Designing a minibinder against an SH3 domain

How can a small helical protein grip a surface where acidic side chains lie among aromatic rings? Carboxylates are costly to strip of water unless they find polar partners, while ring faces suit nonpolar cover. A site on an SH3 domain-containing protein from Roseibacillus persicicus poses both problems.

Target: MKKLTANADYEELDRNPLNLQLGQKVTVGEEDTTWPEWIWCQTDNGLSGYVPKNYLDLENSPQATVTNEFDGTILKVSKGEVIESEFELGGWHWCHDDEGKKGWLPNYLFRHALAE

Starting binder, 83 residues: MSFVEKVKADPEALRLFKEFMERKGFKGSPEEILEKIDPKEFAKKRFLKFLENKGKWSEKQKRKQLSKTLNYILVELPELKER

Here is the predicted structure of the unmutated complex.
């Protein structure tokens, strides 16, 4: 894992992250307007969220099958916190904080020039 | 219209902006905070794109997009947070 320092705060407003199981069926919508590798997904029981396209079989869009377990949790971070990044996908890092919490944080938080 | 004028002209955008600012601990009215905002063009472009698209989004999708947009804008405005 790689240690990264957050150069800004981040906090997600939505408190109901989407979690998906391998083989689960979802309906897809539009790509995220900023991160096009992420696509809006809805489950048949009414849960929803953005999911990496790499975790979906999109051959029969707008119906898709989940090809990788997905945890949609977004981490909260404050400027100056050090976190560990496990991997990067679609402009976001899957991270572990110092309390052992896991979740996504966007790449721009870890860049020297944050707003370009 | 300027970025600030576009936000002020959209009551839903103002309401969501106010909710976000209060959650982040910013002091003052949304109008006062907006007058102090001087975001870079990328941040303005992202928020204007949110305004353009929000009409087709569910409440949850708007909140997730707003989180992403406002967190990005606030990268440029740490001095407005009382810490």
């Amino acid at each position: 894992m790689k240690k990264l320092t957050a150069n800004a705060d981040y906090e997600e407003l939505d408190r109901n992250p989407l979690n998906l199981q391998l083989g689960q069926k979802v309906t897809v919508g539009e790509e995220d307007t900023t991160w096009p590798e992420w696509i809006w997904c809805q489950t048949d029981n009414g849960l929803s969220g953005y999911v990496p396209k790499n975790y979906l079989d999109l051959e029969n869009s707008p119906q898709a099958t989940v090809t990788n377990e997905f945890d949609g949790t977004i981490l909260k971070v404050s400027k100056g916190e050090v976190i560990e990044s496990e991997f990067e996908l679609g402009g976001w890092h899957w991270c572990h904080d110092d309390e052992g919490k896991k979740g996504w944080l966007p790449n721009y938080l870890f860049r020297h020039a944050l707003a370009e | 219209m300027s970025f600030v004028e576009k936000v002020k002209a959209d009551p839903e955008a103002l309401r969501l902006f106010k909710e976000f600012m209060e959650r982040k601990g910013f002091k003052g009215s949304p109008e006062e905070i907006l007058e102090k905002i001087d975001p870079k063009e990328f941040a303005k472009k992202r928020f204007l794109k949110f305004l353009e698209n929000k009409g087709k989004w569910s409440e949850k999708q708007k909140r997730k997009q707003l989180s992403k947009t406002l967190n990005y804008i606030l990268v440029e405005l740490p001095e407005l947070k009382e810490r």

Nothing here is measured experimentally: all structures and effects on binding are computed. Each mutant is built from, and compared with, the working design, meaning the best so far. Changes always refer to the binder.

What does K49→R do in the binder's fourth helix?

Prediction: The mutant ranks about level, and K49 stays. Lysine and arginine both rest against target T33, so the larger charged head seems to add nothing.

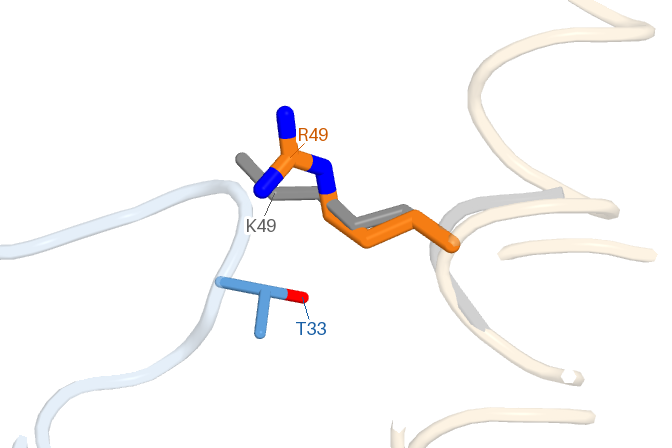
K49→R beside target T33, with the old side chain gray, the new one orange and target residues blue. These views use one predicted model apiece and draw its polar contacts as dashes; the text counts only contacts that most of the models share.

How does N71→W fare in the fifth helix?

Prediction: Binding is predicted to be weaker. Asparagine lies against target Y10 and hydrogen-bonds to the backbone of target E11. Tryptophan touches both but bonds to the backbone of target D9 instead, and binder S67 loses its hydrogen bond to target E12. The bulky ring probably disturbs a polar arrangement that suits the small amide.

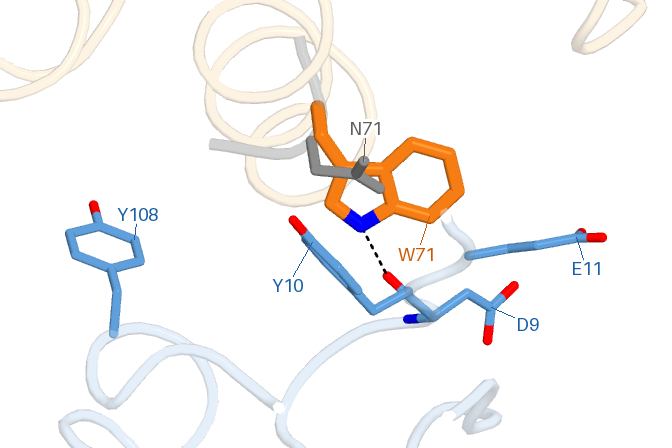
N71→W with target D9, Y10, E11 and Y108.

What follows from W57→D, in the loop between those helices?

Prediction: A large loss. Tryptophan lies against target T33, whereas the aspartate mutant cannot be placed reliably on the target. Losing the ring and adding negative charge near an acidic surface may both contribute.

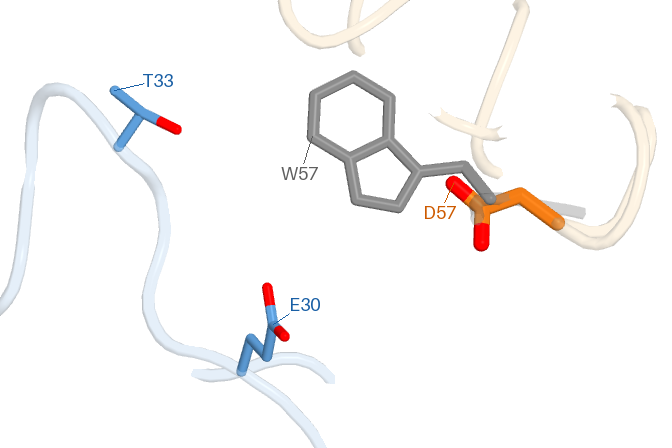
W57→D with target E30 and T33.

And the opposite charge, W57→K?

Prediction: It scores below the working design, again with an uncertain binding geometry. Since neither charge replaces tryptophan, the ring itself probably matters, whether by covering target T33 or by supporting the binder's loop.

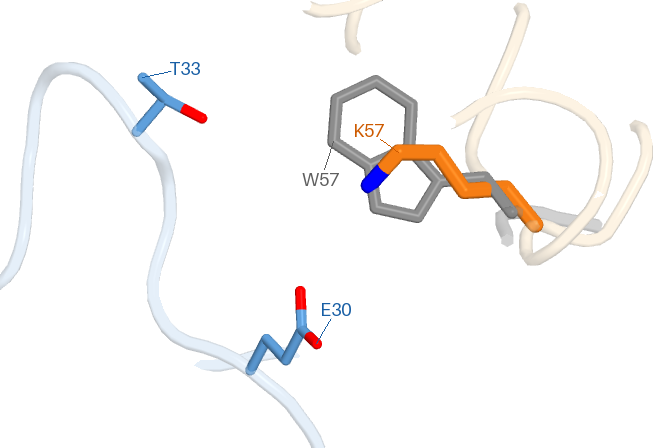
W57→K with target E30 and T33.

What is the effect of K68→R in the fifth helix?

Prediction: The mutant ranks lower. Lysine forms a salt bridge with target D32 and lies against target W35 and W92. Arginine keeps the charge but yields no dependable model of the complex, so a poor fit of its broader head is only a guess.

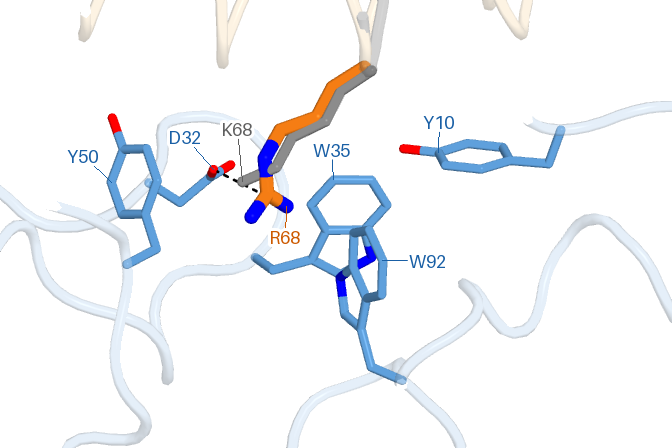
K68→R with target Y10, D32, W35, Y50 and W92.

One turn earlier, what does K64→V do?

Prediction: A gain, and V64 enters the working design. Lysine forms salt bridges with target E12 and D14 and touches target W40. Valine gives up the bridges and sits against target D14 and Y50. Exposed salt bridges often return little after the cost of shedding water, and this spot may be a poor home for a long cation.

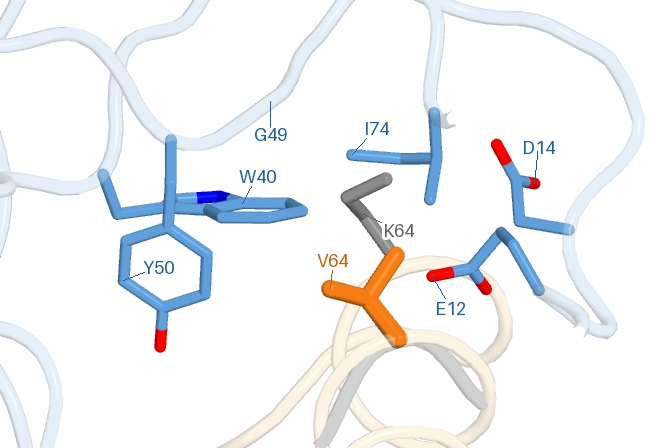
K64→V with target E12, D14, W40 and Y50.

How does F42→Y compare, in the fourth helix?

Prediction: There is no appreciable difference, and F42 is kept. Phenylalanine touches target T34 and E116, while tyrosine finds no lasting partner. Binder R46 also loses its bonds to target D32 and T34, so the contacts do not explain the tie.

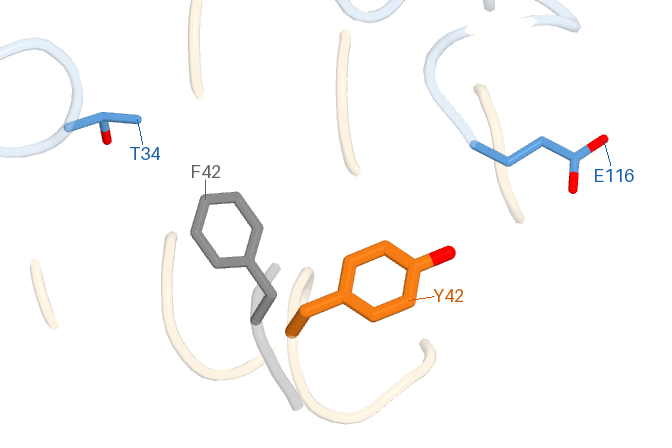
F42→Y with target T34 and E116.

What happens with V64→E?

Prediction: The two score about the same, so valine remains. Glutamate trades contact with target D14 and Y50 for target W40, and binder K60 loses its salt bridge to target D14. That even an acid matches valine suggests the earlier gain owes more to removing lysine than to adding a hydrophobic group.

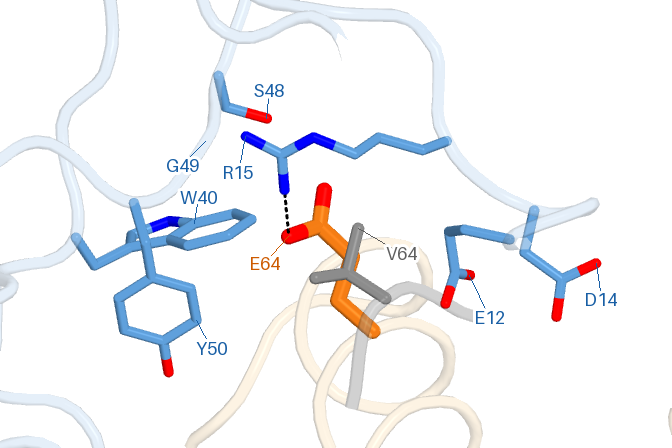
V64→E with target E12, D14, W40 and Y50.

Where does Q61→R, early in the fifth helix, rank?

Prediction: Higher, and R61 is carried forward. Glutamine lies against target W40 and hydrogen-bonds to target Y50. Arginine keeps both interactions and also reaches target E30 to form a salt bridge. Adding a charge pair while preserving the aromatic contacts is the likely advantage.

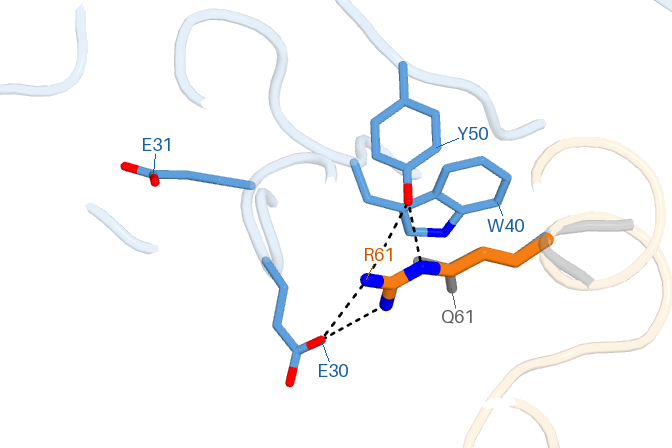
Q61→R with target E30, W40 and Y50.

What about K60→R next door?

Prediction: A loss. Like lysine, arginine pairs with target D14 and hydrogen-bonds to the backbone of target N16 and S48, and it adds contact with target W40. However, the binder shifts, and its R23 and K24 lose salt bridges to target D9 and E11. The larger head may fit only at the expense of distant contacts.

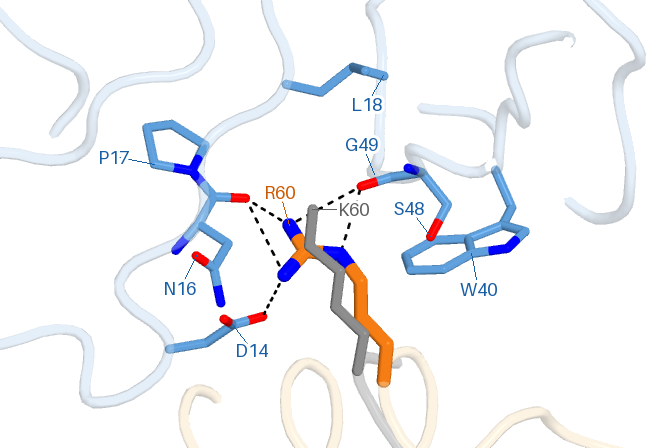
K60→R with target D14, N16, W40 and S48.

How does Q65→V fare, in the middle of that helix?

Prediction: Modelled binding is weaker. Glutamine hydrogen-bonds to target D32 and Y50. Valine still touches the tyrosine but can make neither bond, probably leaving those polar groups less well satisfied.

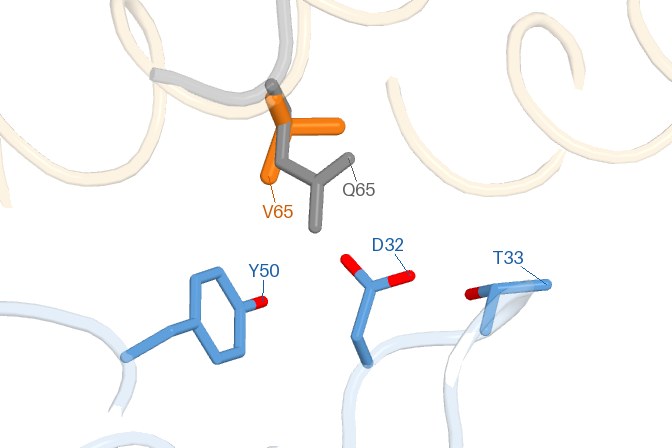
Q65→V with target D32, T33 and Y50.

What comes of R46→G + Q65→Y?

Prediction: The mutant scores far below the working design. In the fourth helix, arginine pairs with target D32 and hydrogen-bonds to target T33 and T34; glycine keeps none of this and may also loosen the helix. Tyrosine bonds to target T33 in place of D32 and Y50. Both changes take a partner from target D32, but their shares of the loss cannot be separated.

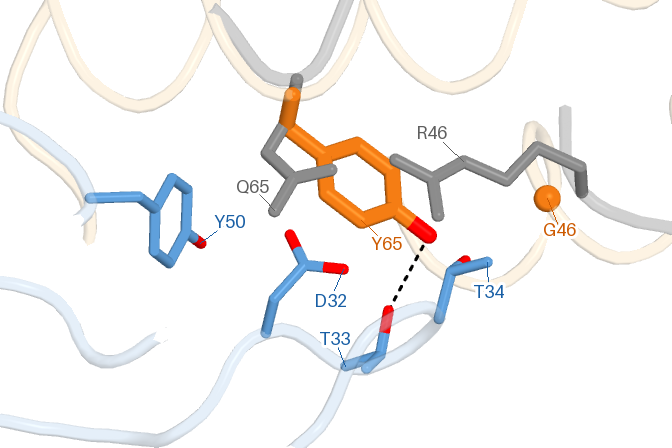
R46→G + Q65→Y with target D32, T33, T34 and Y50.

What does R46→T do alone?

Prediction: It ranks lower. Threonine only grazes target T34, with none of arginine's salt bridging or hydrogen bonding. A short, neutral side chain apparently cannot span the gap to this target loop.

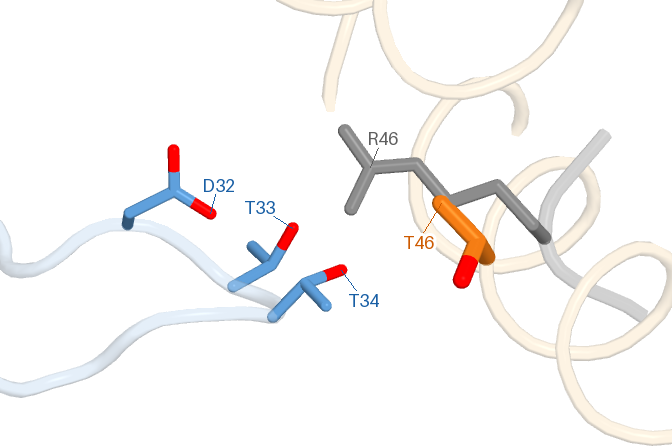
R46→T with target D32, T33 and T34.

What results from V64→N + E76→M, both in the fifth helix?

Prediction: A large gain, and both changes join the working design. Asparagine keeps valine's contacts with target W40 and Y50 but leaves target D14. Where glutamate has no stable partner, methionine settles against target Y108 and L114, plausibly extending the nonpolar interface. The binder also shifts, bringing its F42 and R46 against target W35. Neither change is tested alone, so the credit belongs to the pair.

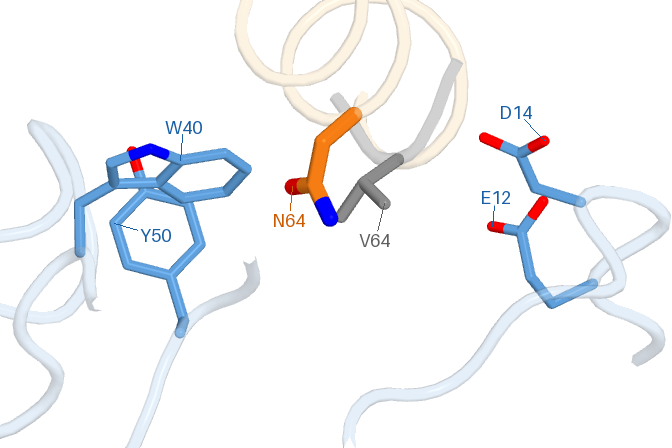
V64→N with target E12, D14, W40 and Y50.

How does R46→K compare?

Prediction: Computed binding is much weaker. Lysine keeps the hydrogen bond to target T34 but loses arginine's salt bridge to target D32 and its contact with target W35. Binder F42 also leaves target T34 and W35. Charge alone seems insufficient: arginine's long reach and flat head can engage an acid and a ring together.

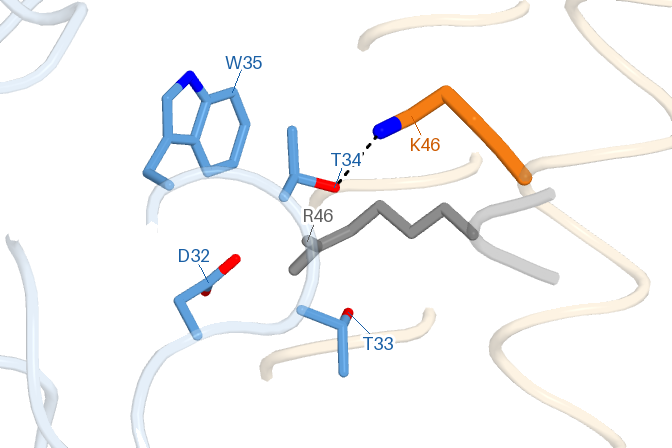
R46→K with target D32, T33, T34 and W35.

What is the outcome of K49→F?

Prediction: A large loss. Phenylalanine touches target T33 just as lysine does, but binder W57 and Q65 lose their contacts with that threonine. The rigid ring may crowd its neighbours where flexible lysine and arginine do not, and the lost positive charge could matter too.

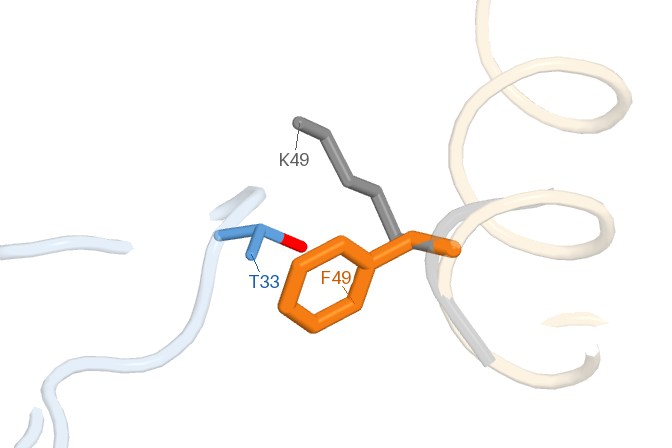
K49→F beside target T33.

The best design overall carries Q61→R + K64→N + E76→M relative to the start. It ranks far above the starting binder, and its interface is modelled with confidence.

Final binder: MSFVEKVKADPEALRLFKEFMERKGFKGSPEEILEKIDPKEFAKKRFLKFLENKGKWSEKRKRNQLSKTLNYILVMLPELKER

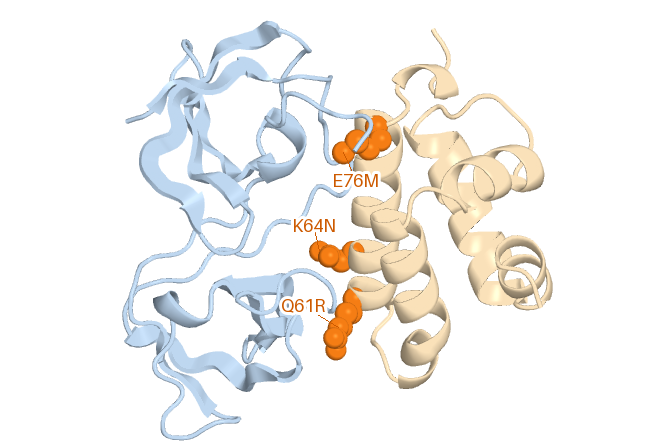
The whole final complex, with the target pale blue, the binder pale orange and side chains that differ from the start as orange spheres.

What, then, does this target want? The predictions favor a fifth helix that meets each patch with matching chemistry. At its start, binder K60 bonds to the backbone of target N16 and S48, and R61 links target E30, W40 and Y50. In the middle, they favor hydrogen-bonding amides at binder positions 65 and 71, with lysine at 68 against target W92. At the far end, binder Y72, V75 and M76 give nonpolar cover around target Y108, although methionine is supported only together with N64.

Along the target loop from D32 to W35, the predictions favor arginine at binder position 46, a flexible cation at 49 and tryptophan at 57. They disfavor lysine at 64, valine at 65, a charged replacement at 57, phenylalanine at 49 and tryptophan at 71. Above all, lysine and arginine should not be assumed interchangeable: the models prefer arginine at 46 and lysine at 60 and 68.